Student: What is the target, and where does the binder sit?

Tutor: It is an ATP-binding protein from Streptomyces yangpuensis, possibly just one domain. The site is a strand flanked by a helix and loops. Every structure and binding outcome here is computed, and none is measured.

Student: The target sequence is: MPVSRQQRFPQARASVRAARQFAGDALAEWGVSERRDDIRLCVSELAANAVLHGVPEGREFCVRLSLDEGVLWIEVRDSGPGRPVAERVGPEAQRGRGLWLVTTLADEFHIRGEGVGKSARAGFKTLSG

The starting 71-residue minibinder, our first parent sequence, is: SMLAFSMTLSPIKEGDLVRVEIEIRVDGRVVQSSRQYVPLAEAKRIRDEFLAELAESQRRAAEEQARLAAQ

Predicted structure:
Amino acid sequence: MPVSRQQRFPQARASVRAARQFAGDALAEWGVSERRDDIRLCVSELAANAVLHGVPEGREFCVRLSLDEGVLWIEVRDSGPGRPVAERVGPEAQRGRGLWLVTTLADEFHIRGEGVGKSARAGFKTLSG
Amino acid sequence: SMLAFSMTLSPIKEGDLVRVEIEIRVDGRVVQSSRQYVPLAEAKRIRDEFLAELAESQRRAAEEQARLAAQ
């Protein structure tokens, strides 16, 4: 049976650490030890991207972790209009470094947009069961 | 009508390639799709272009919402 946990976070720098802690707690609860550091890093990078570029003022972003048939999914969803990626290339955070890392660390990386809504998902095959 | 964009990036072990899949949907039906196998650097370029297009689409949708709310 698939399991999932989700939590909403305000647009604030502290939310990145909170999202990482949330992920760690979920992984511990589900007994997922394989690729744990990579998963937590990707959660941090996706959350940081949402805090800096994707969430309109006064709104929150949502982080969802799920484990289904041995695949760990991270999803970060927001409803803000994003800035073009080219405008985000520059200083460390603006060079798109975090999204680059997710692309290389995850087994699958999805980006979806509909209307003003946007989500990013990263999938990790694990051996935990 | 409801316009949706999606992109999936999946690294392939052989040849250091990334499978890039892009779909455009209208009212839940796929009206355009593509699949490419490209080096990582090209996959990042395609991703960046997709993100720029997505940001523009979101901007238009937000403008339409604001216009309708003003009526």

How do they meet?

Tutor: The binder's first strand pairs with the target strand from Phe109 to Gly113, while its helix lies against target Trp100, Ile111 and Lys118.

Student: Binder Leu9 pairs backbones with target Phe109 and touches its ring or backbone, along with Thr103. What does p.Leu9Ile do?

Tutor: The mutant is a far poorer predicted binder, with no reliable placement. Branching nearer the backbone may fit badly here.

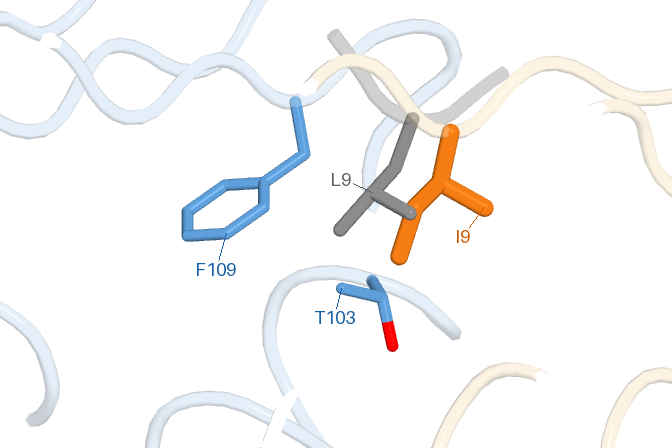
Binder p.Leu9Ile beside target Thr103 and Phe109, with the old side chain gray, the new orange and target residues blue. These views use one predicted model apiece and draw its polar contacts as dashes; only those that persist from model to model count as bonds in the text.

Student: What about p.Met7Leu with p.Arg59Phe? Strand residue Met7 pairs with target Ile111; the binder's helical Arg59 has no lasting contact.

Tutor: Predicted binding is essentially unchanged, so neither is kept. Leu7 preserves the backbone bond, and Phe59 only grazes target Pro81.

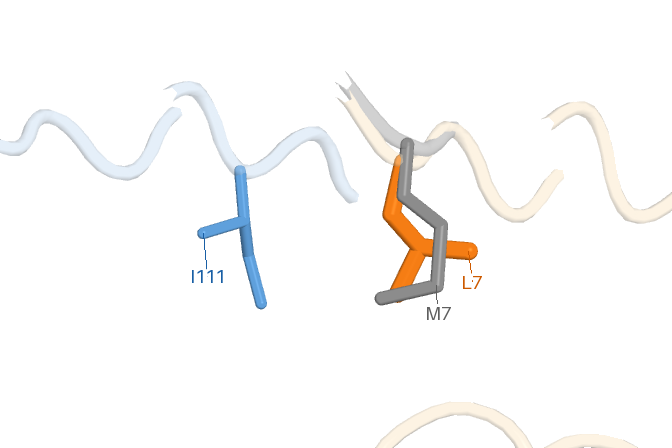
Binder p.Met7Leu beside target Ile111.

Student: And p.Met7Trp with p.Gln65Met, where helical Gln65 brushes target Val116?

Tutor: The modelled interface deteriorates sharply, leaving no trustworthy pose. Tryptophan may crowd the paired strands, but the two effects cannot be separated.

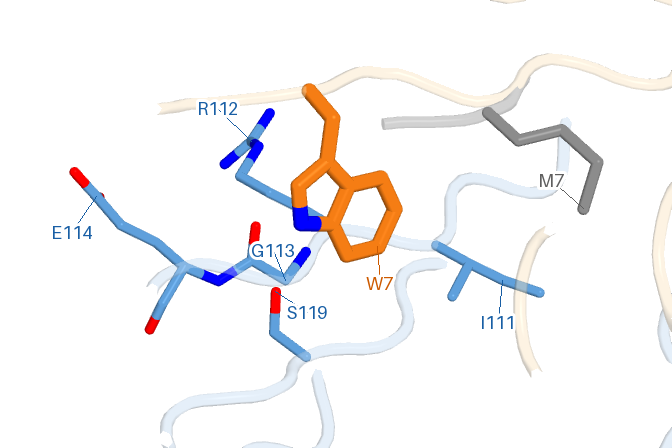
Binder p.Met7Trp, overlaid on the parent's pose, near target Ile111 to Glu114.

Student: Binder Asp48, in the helix, has no regular partner. How does p.Asp48Asn fare?

Tutor: About level with the parent sequence, which stays. Asn48 also finds no partner, and new contacts elsewhere with target Leu99 and Pro84 bring no evident benefit.

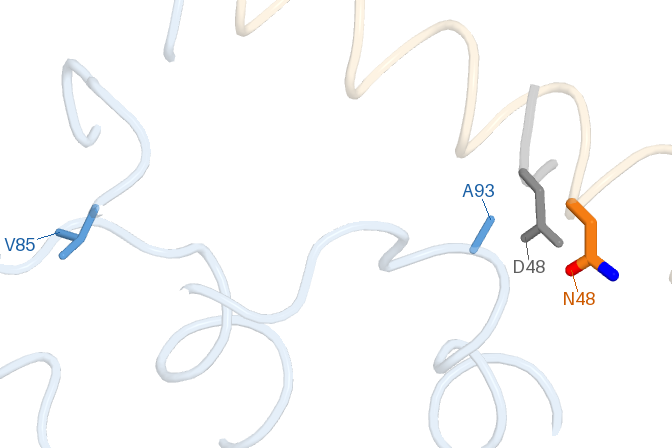
Binder p.Asp48Asn with target Val85 and Ala93.

Student: In the binder strand, Phe5 pairs with target Gly113 and Ser6 touches target Arg112. What of p.Phe5Lys with p.Ser6Val?

Tutor: This is a better predicted binder and becomes the parent sequence. Both contacts persist, though binder Arg25 approaches the like-charged target Arg112 and binder Gln58 loses a hydrogen bond. Valine's preference for strands may help, but neither mutation can be credited alone.

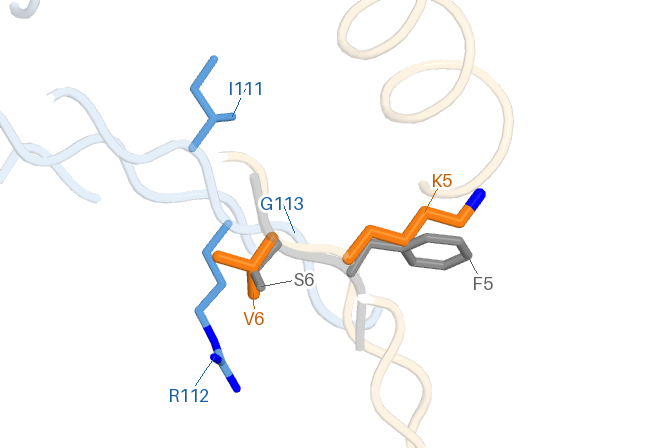
Binder p.Phe5Lys and p.Ser6Val beside target Ile111, Arg112 and Gly113.

Student: Lys44, in the binder helix, rests against target Trp100. What happens with p.Lys44Leu?

Tutor: The modelled interface deteriorates. Leu44 touches target Trp100 and Thr103, but binder Ala61 leaves target Gly115, suggesting that the helix settles differently.

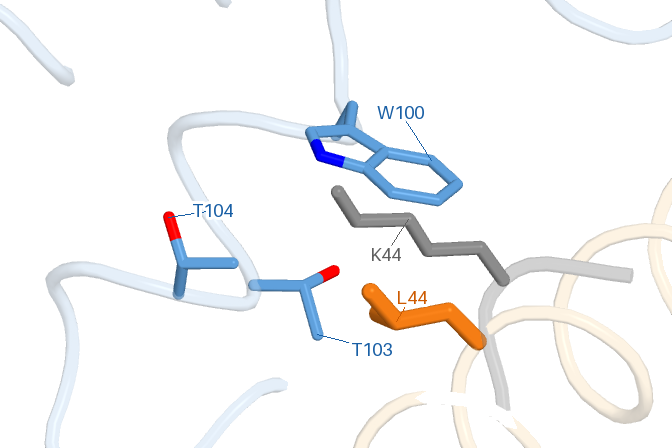
Binder p.Lys44Leu beside target Trp100, Thr103 and Thr104.

Student: How does p.Leu9Ile do in this parent sequence, where Leu9 still meets target Thr103 and Phe109?

Tutor: It gives a poorer predicted binder. Ile9 keeps the backbone bond and the Thr103 contact but stops packing against Phe109, so leucine's shape seems to fit better.

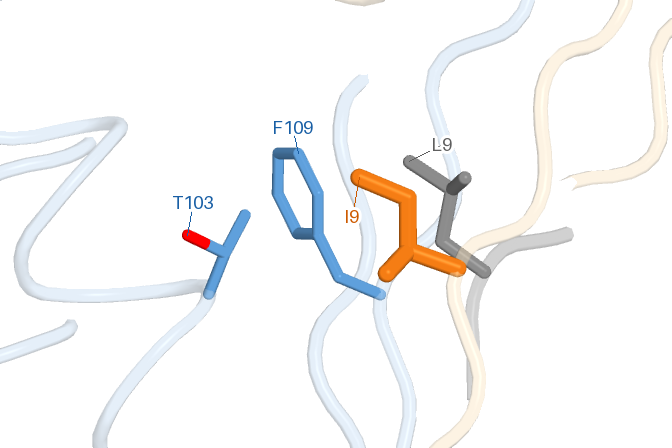
Binder p.Leu9Ile beside target Thr103 and Phe109.

Student: On the binder helix, Phe50 touches target Ile111, and Leu54 touches target Gly113 and Lys118. What about p.Phe50Tyr with p.Leu54Ala?

Tutor: The result is a much poorer predicted binder that cannot be placed with confidence. Burying a hydroxyl, removing leucine's bulk, or both could be responsible.

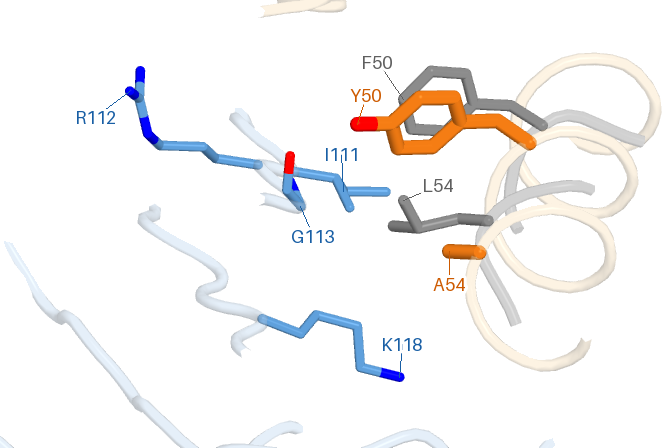
Binder p.Phe50Tyr and p.Leu54Ala, overlaid on the parent's pose, near target Ile111, Gly113 and Lys118.

Student: Further along, binder Gln58 touches target Pro81 and hydrogen-bonds to the Gly117 backbone. And p.Gln58Tyr?

Tutor: The modelled interface deteriorates greatly, and no dependable pose emerges. A rigid ring probably cannot replace a slim amide against this loop.

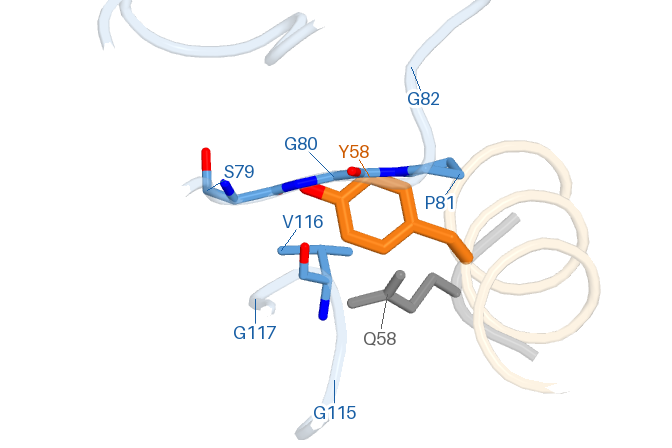
Binder p.Gln58Tyr, overlaid on the parent's pose, near target Pro81 and Gly115 to Gly117.

Student: What if p.Lys44Tyr replaces the lysine lying on target Trp100?

Tutor: That makes a poorer predicted binder. Tyr44 still touches Trp100, but despite gains elsewhere, binder Ala61 again loses target Gly115. Lysine's flexibility or charge may suit this spot better.

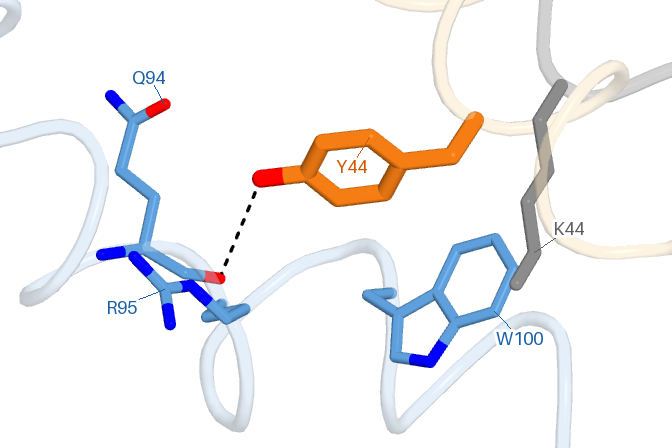
Binder p.Lys44Tyr beside target Gln94, Arg95 and Trp100.

Student: Arg25, on the binder's second strand, is near target Arg112, and binder Arg59 skims target Pro81. What do p.Arg25Thr and p.Arg59Ile do?

Tutor: The prediction hardly moves, and neither is retained. Neither new residue holds a target contact. The like-charge pairing disappears, so it was perhaps not costly.

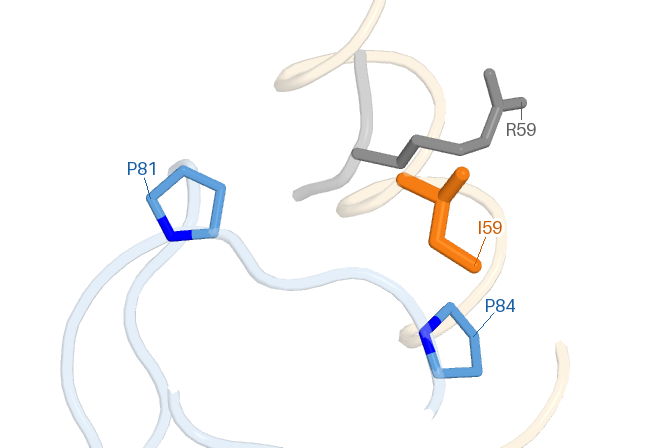
Binder p.Arg59Ile with target Pro81 and Pro84.

Student: Helical binder Arg47 touches target Leu99, Trp100 and Ile111, and hydrogen-bonds to Thr103 and the Leu99 backbone. How about p.Arg47Leu?

Tutor: The modelled interface improves greatly, giving a new parent sequence. Leu47 touches only Trp100, while binder Ala43 gains contact with target Trp100 and binder Leu51 with target Leu99. Arginine's hydrogen bonds may not have repaid the cost of burying a charge in this greasy patch.

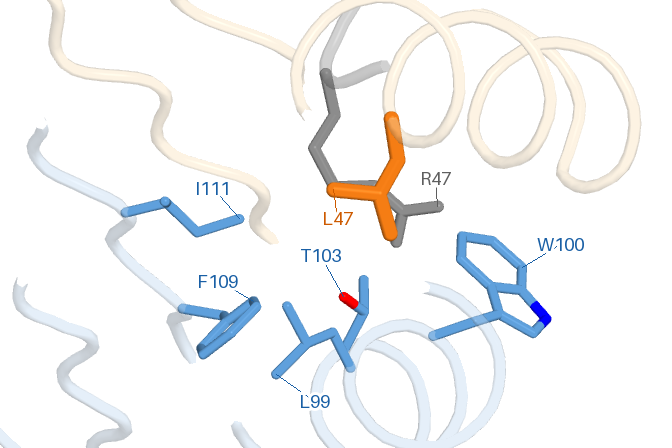
Binder p.Arg47Leu beside target Leu99, Trp100, Thr103 and Ile111.

Student: Binder Ala61, late in the helix, meets target Gly115 and Val116. What does p.Ala61Leu change?

Tutor: Little in predicted binding, so alanine stays. Leu61 touches the same pair, and binder Gln58 gains hydrogen bonds to that loop. Extra bulk seems merely tolerated.

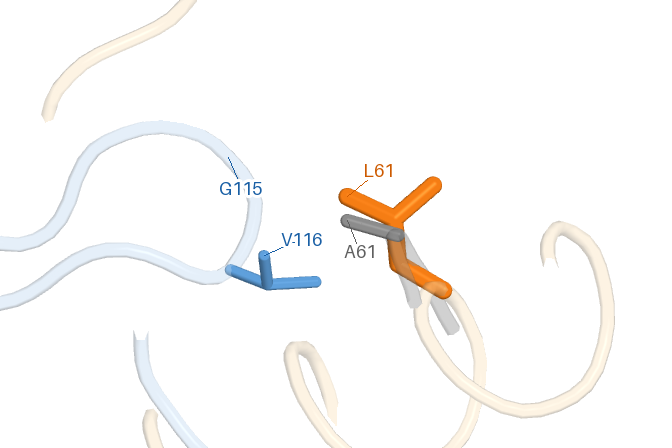
Binder p.Ala61Leu beside target Gly115 and Val116.

Student: With Leu47 present, binder Lys44 still contacts target Trp100. How does p.Lys44Leu fare now?

Tutor: It is again a poorer predicted binder. Leu44 adds target Thr103 and binder Asp48 hydrogen-bonds to Trp100, but binder Leu40, Ala43 and Leu47 all lose that tryptophan, which probably outweighs the gains.

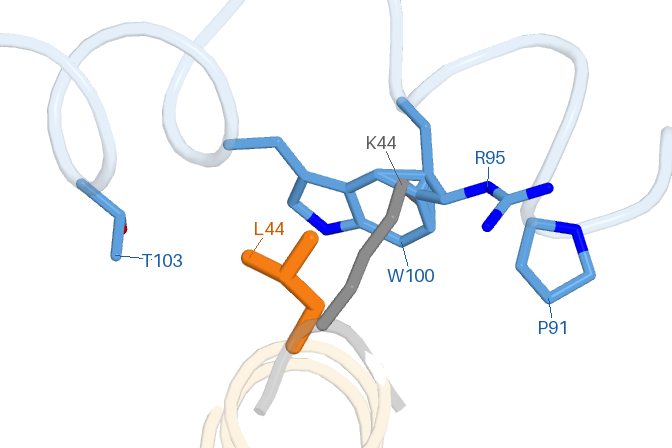
Binder p.Lys44Leu near target Arg95, Trp100 and Thr103.

Student: And p.Met7Gln, at the residue paired with target Ile111?

Tutor: The modelled interface deteriorates severely. The binder shifts, leaving Gln7 just brushing target Asp107 and Glu108, while binder Met2 replaces Lys5 opposite target Gly113. Given the leucine and tryptophan mutants, this position seems to prefer a medium-sized nonpolar side chain.

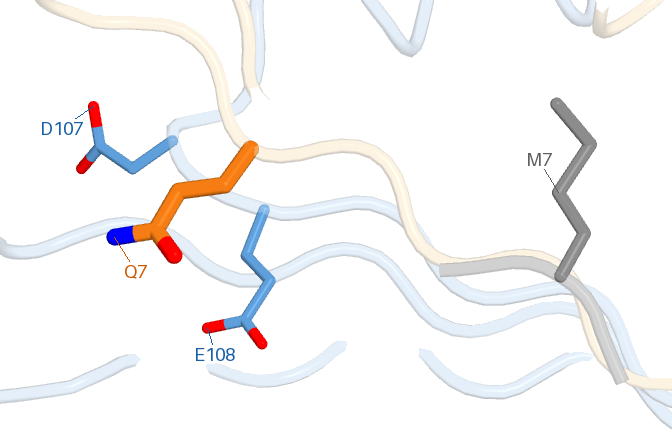
Binder p.Met7Gln near target Asp107 and Glu108, with the old binder overlaid on the new pose.

Student: Pro11, in the binder's first strand, lightly touches target Thr103, Ala106 and Asp107. What does p.Pro11Leu do?

Tutor: It yields a better predicted binder and is carried forward. Leu11 packs against target Thr103 and pairs with Phe109. The strand slides by two residues, so binder Leu9 now pairs with target Ile111, and binder Met7 with target Gly113. Proline lacks a backbone NH, and restoring one plausibly permits this alignment.

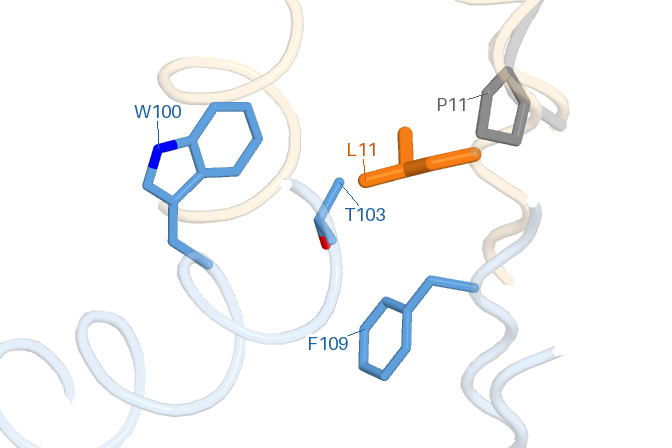
Binder p.Pro11Leu near target Trp100, Thr103 and Phe109, with the old binder overlaid on the new pose.

Student: Binder Gln65 grazes the target's Arg59 and Val116. What about p.Gln65Ile?

Tutor: Predicted binding holds steady, and the parent sequence stays. Ile65 and binder Gln58 both settle against Val116, perhaps too peripherally to matter.

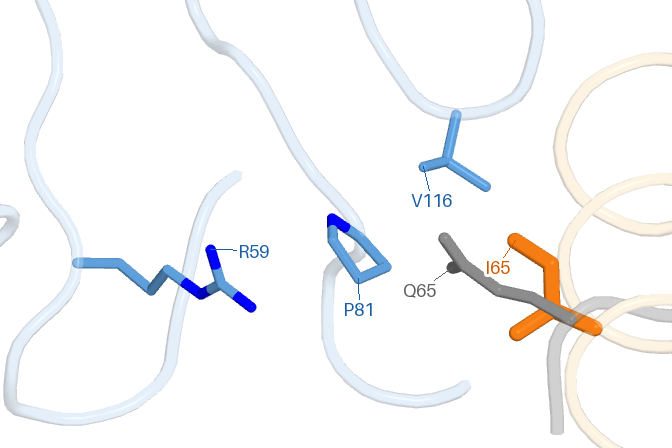
Binder p.Gln65Ile near target Arg59, Pro81 and Val116.

Student: Which design is best overall?

Tutor: The one carrying p.Phe5Lys, p.Ser6Val, p.Pro11Leu and p.Arg47Leu. It is a far better predicted binder than the start, with a confidently modelled interface.

Its sequence is: SMLAKVMTLSLIKEGDLVRVEIEIRVDGRVVQSSRQYVPLAEAKRILDEFLAELAESQRRAAEEQARLAAQ

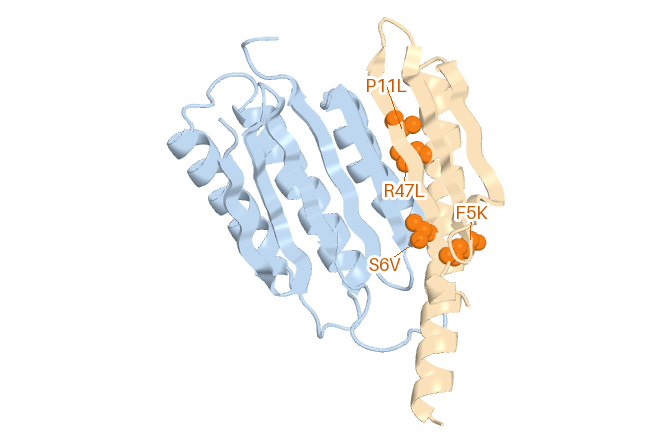
The whole final complex, with the target pale blue, the binder pale orange and side chains that differ from the start as orange spheres.

Student: So what does this target want from a binder?

Tutor: The predictions favor a strand whose medium-sized nonpolar residues, Met7, Leu9 and Leu11, pair with target Gly113, Ile111 and Phe109, extended by binder Lys13 bonding to the target backbone around Asp107.

They also favor a largely nonpolar helix face. Binder Leu40, Ala43 and Leu47 join the flexible Lys44 around target Trp100, while binder Phe50, Leu51 and Leu54 cover target Ile111, Leu99 and Lys118. Further along, polar side chains take over: binder Gln58 hydrogen-bonds to target His53 and the Val116 and Gly117 backbone, and binder Arg59 forms a salt bridge with target Glu92.

The predictions argue against proline at binder position 11 and arginine at 47. In the earlier strand alignment, they also disfavor glutamine at 7, isoleucine at 9, leucine or tyrosine at 44 and tyrosine at 58, as well as the pairs Trp7 with Met65 and Tyr50 with Ala54.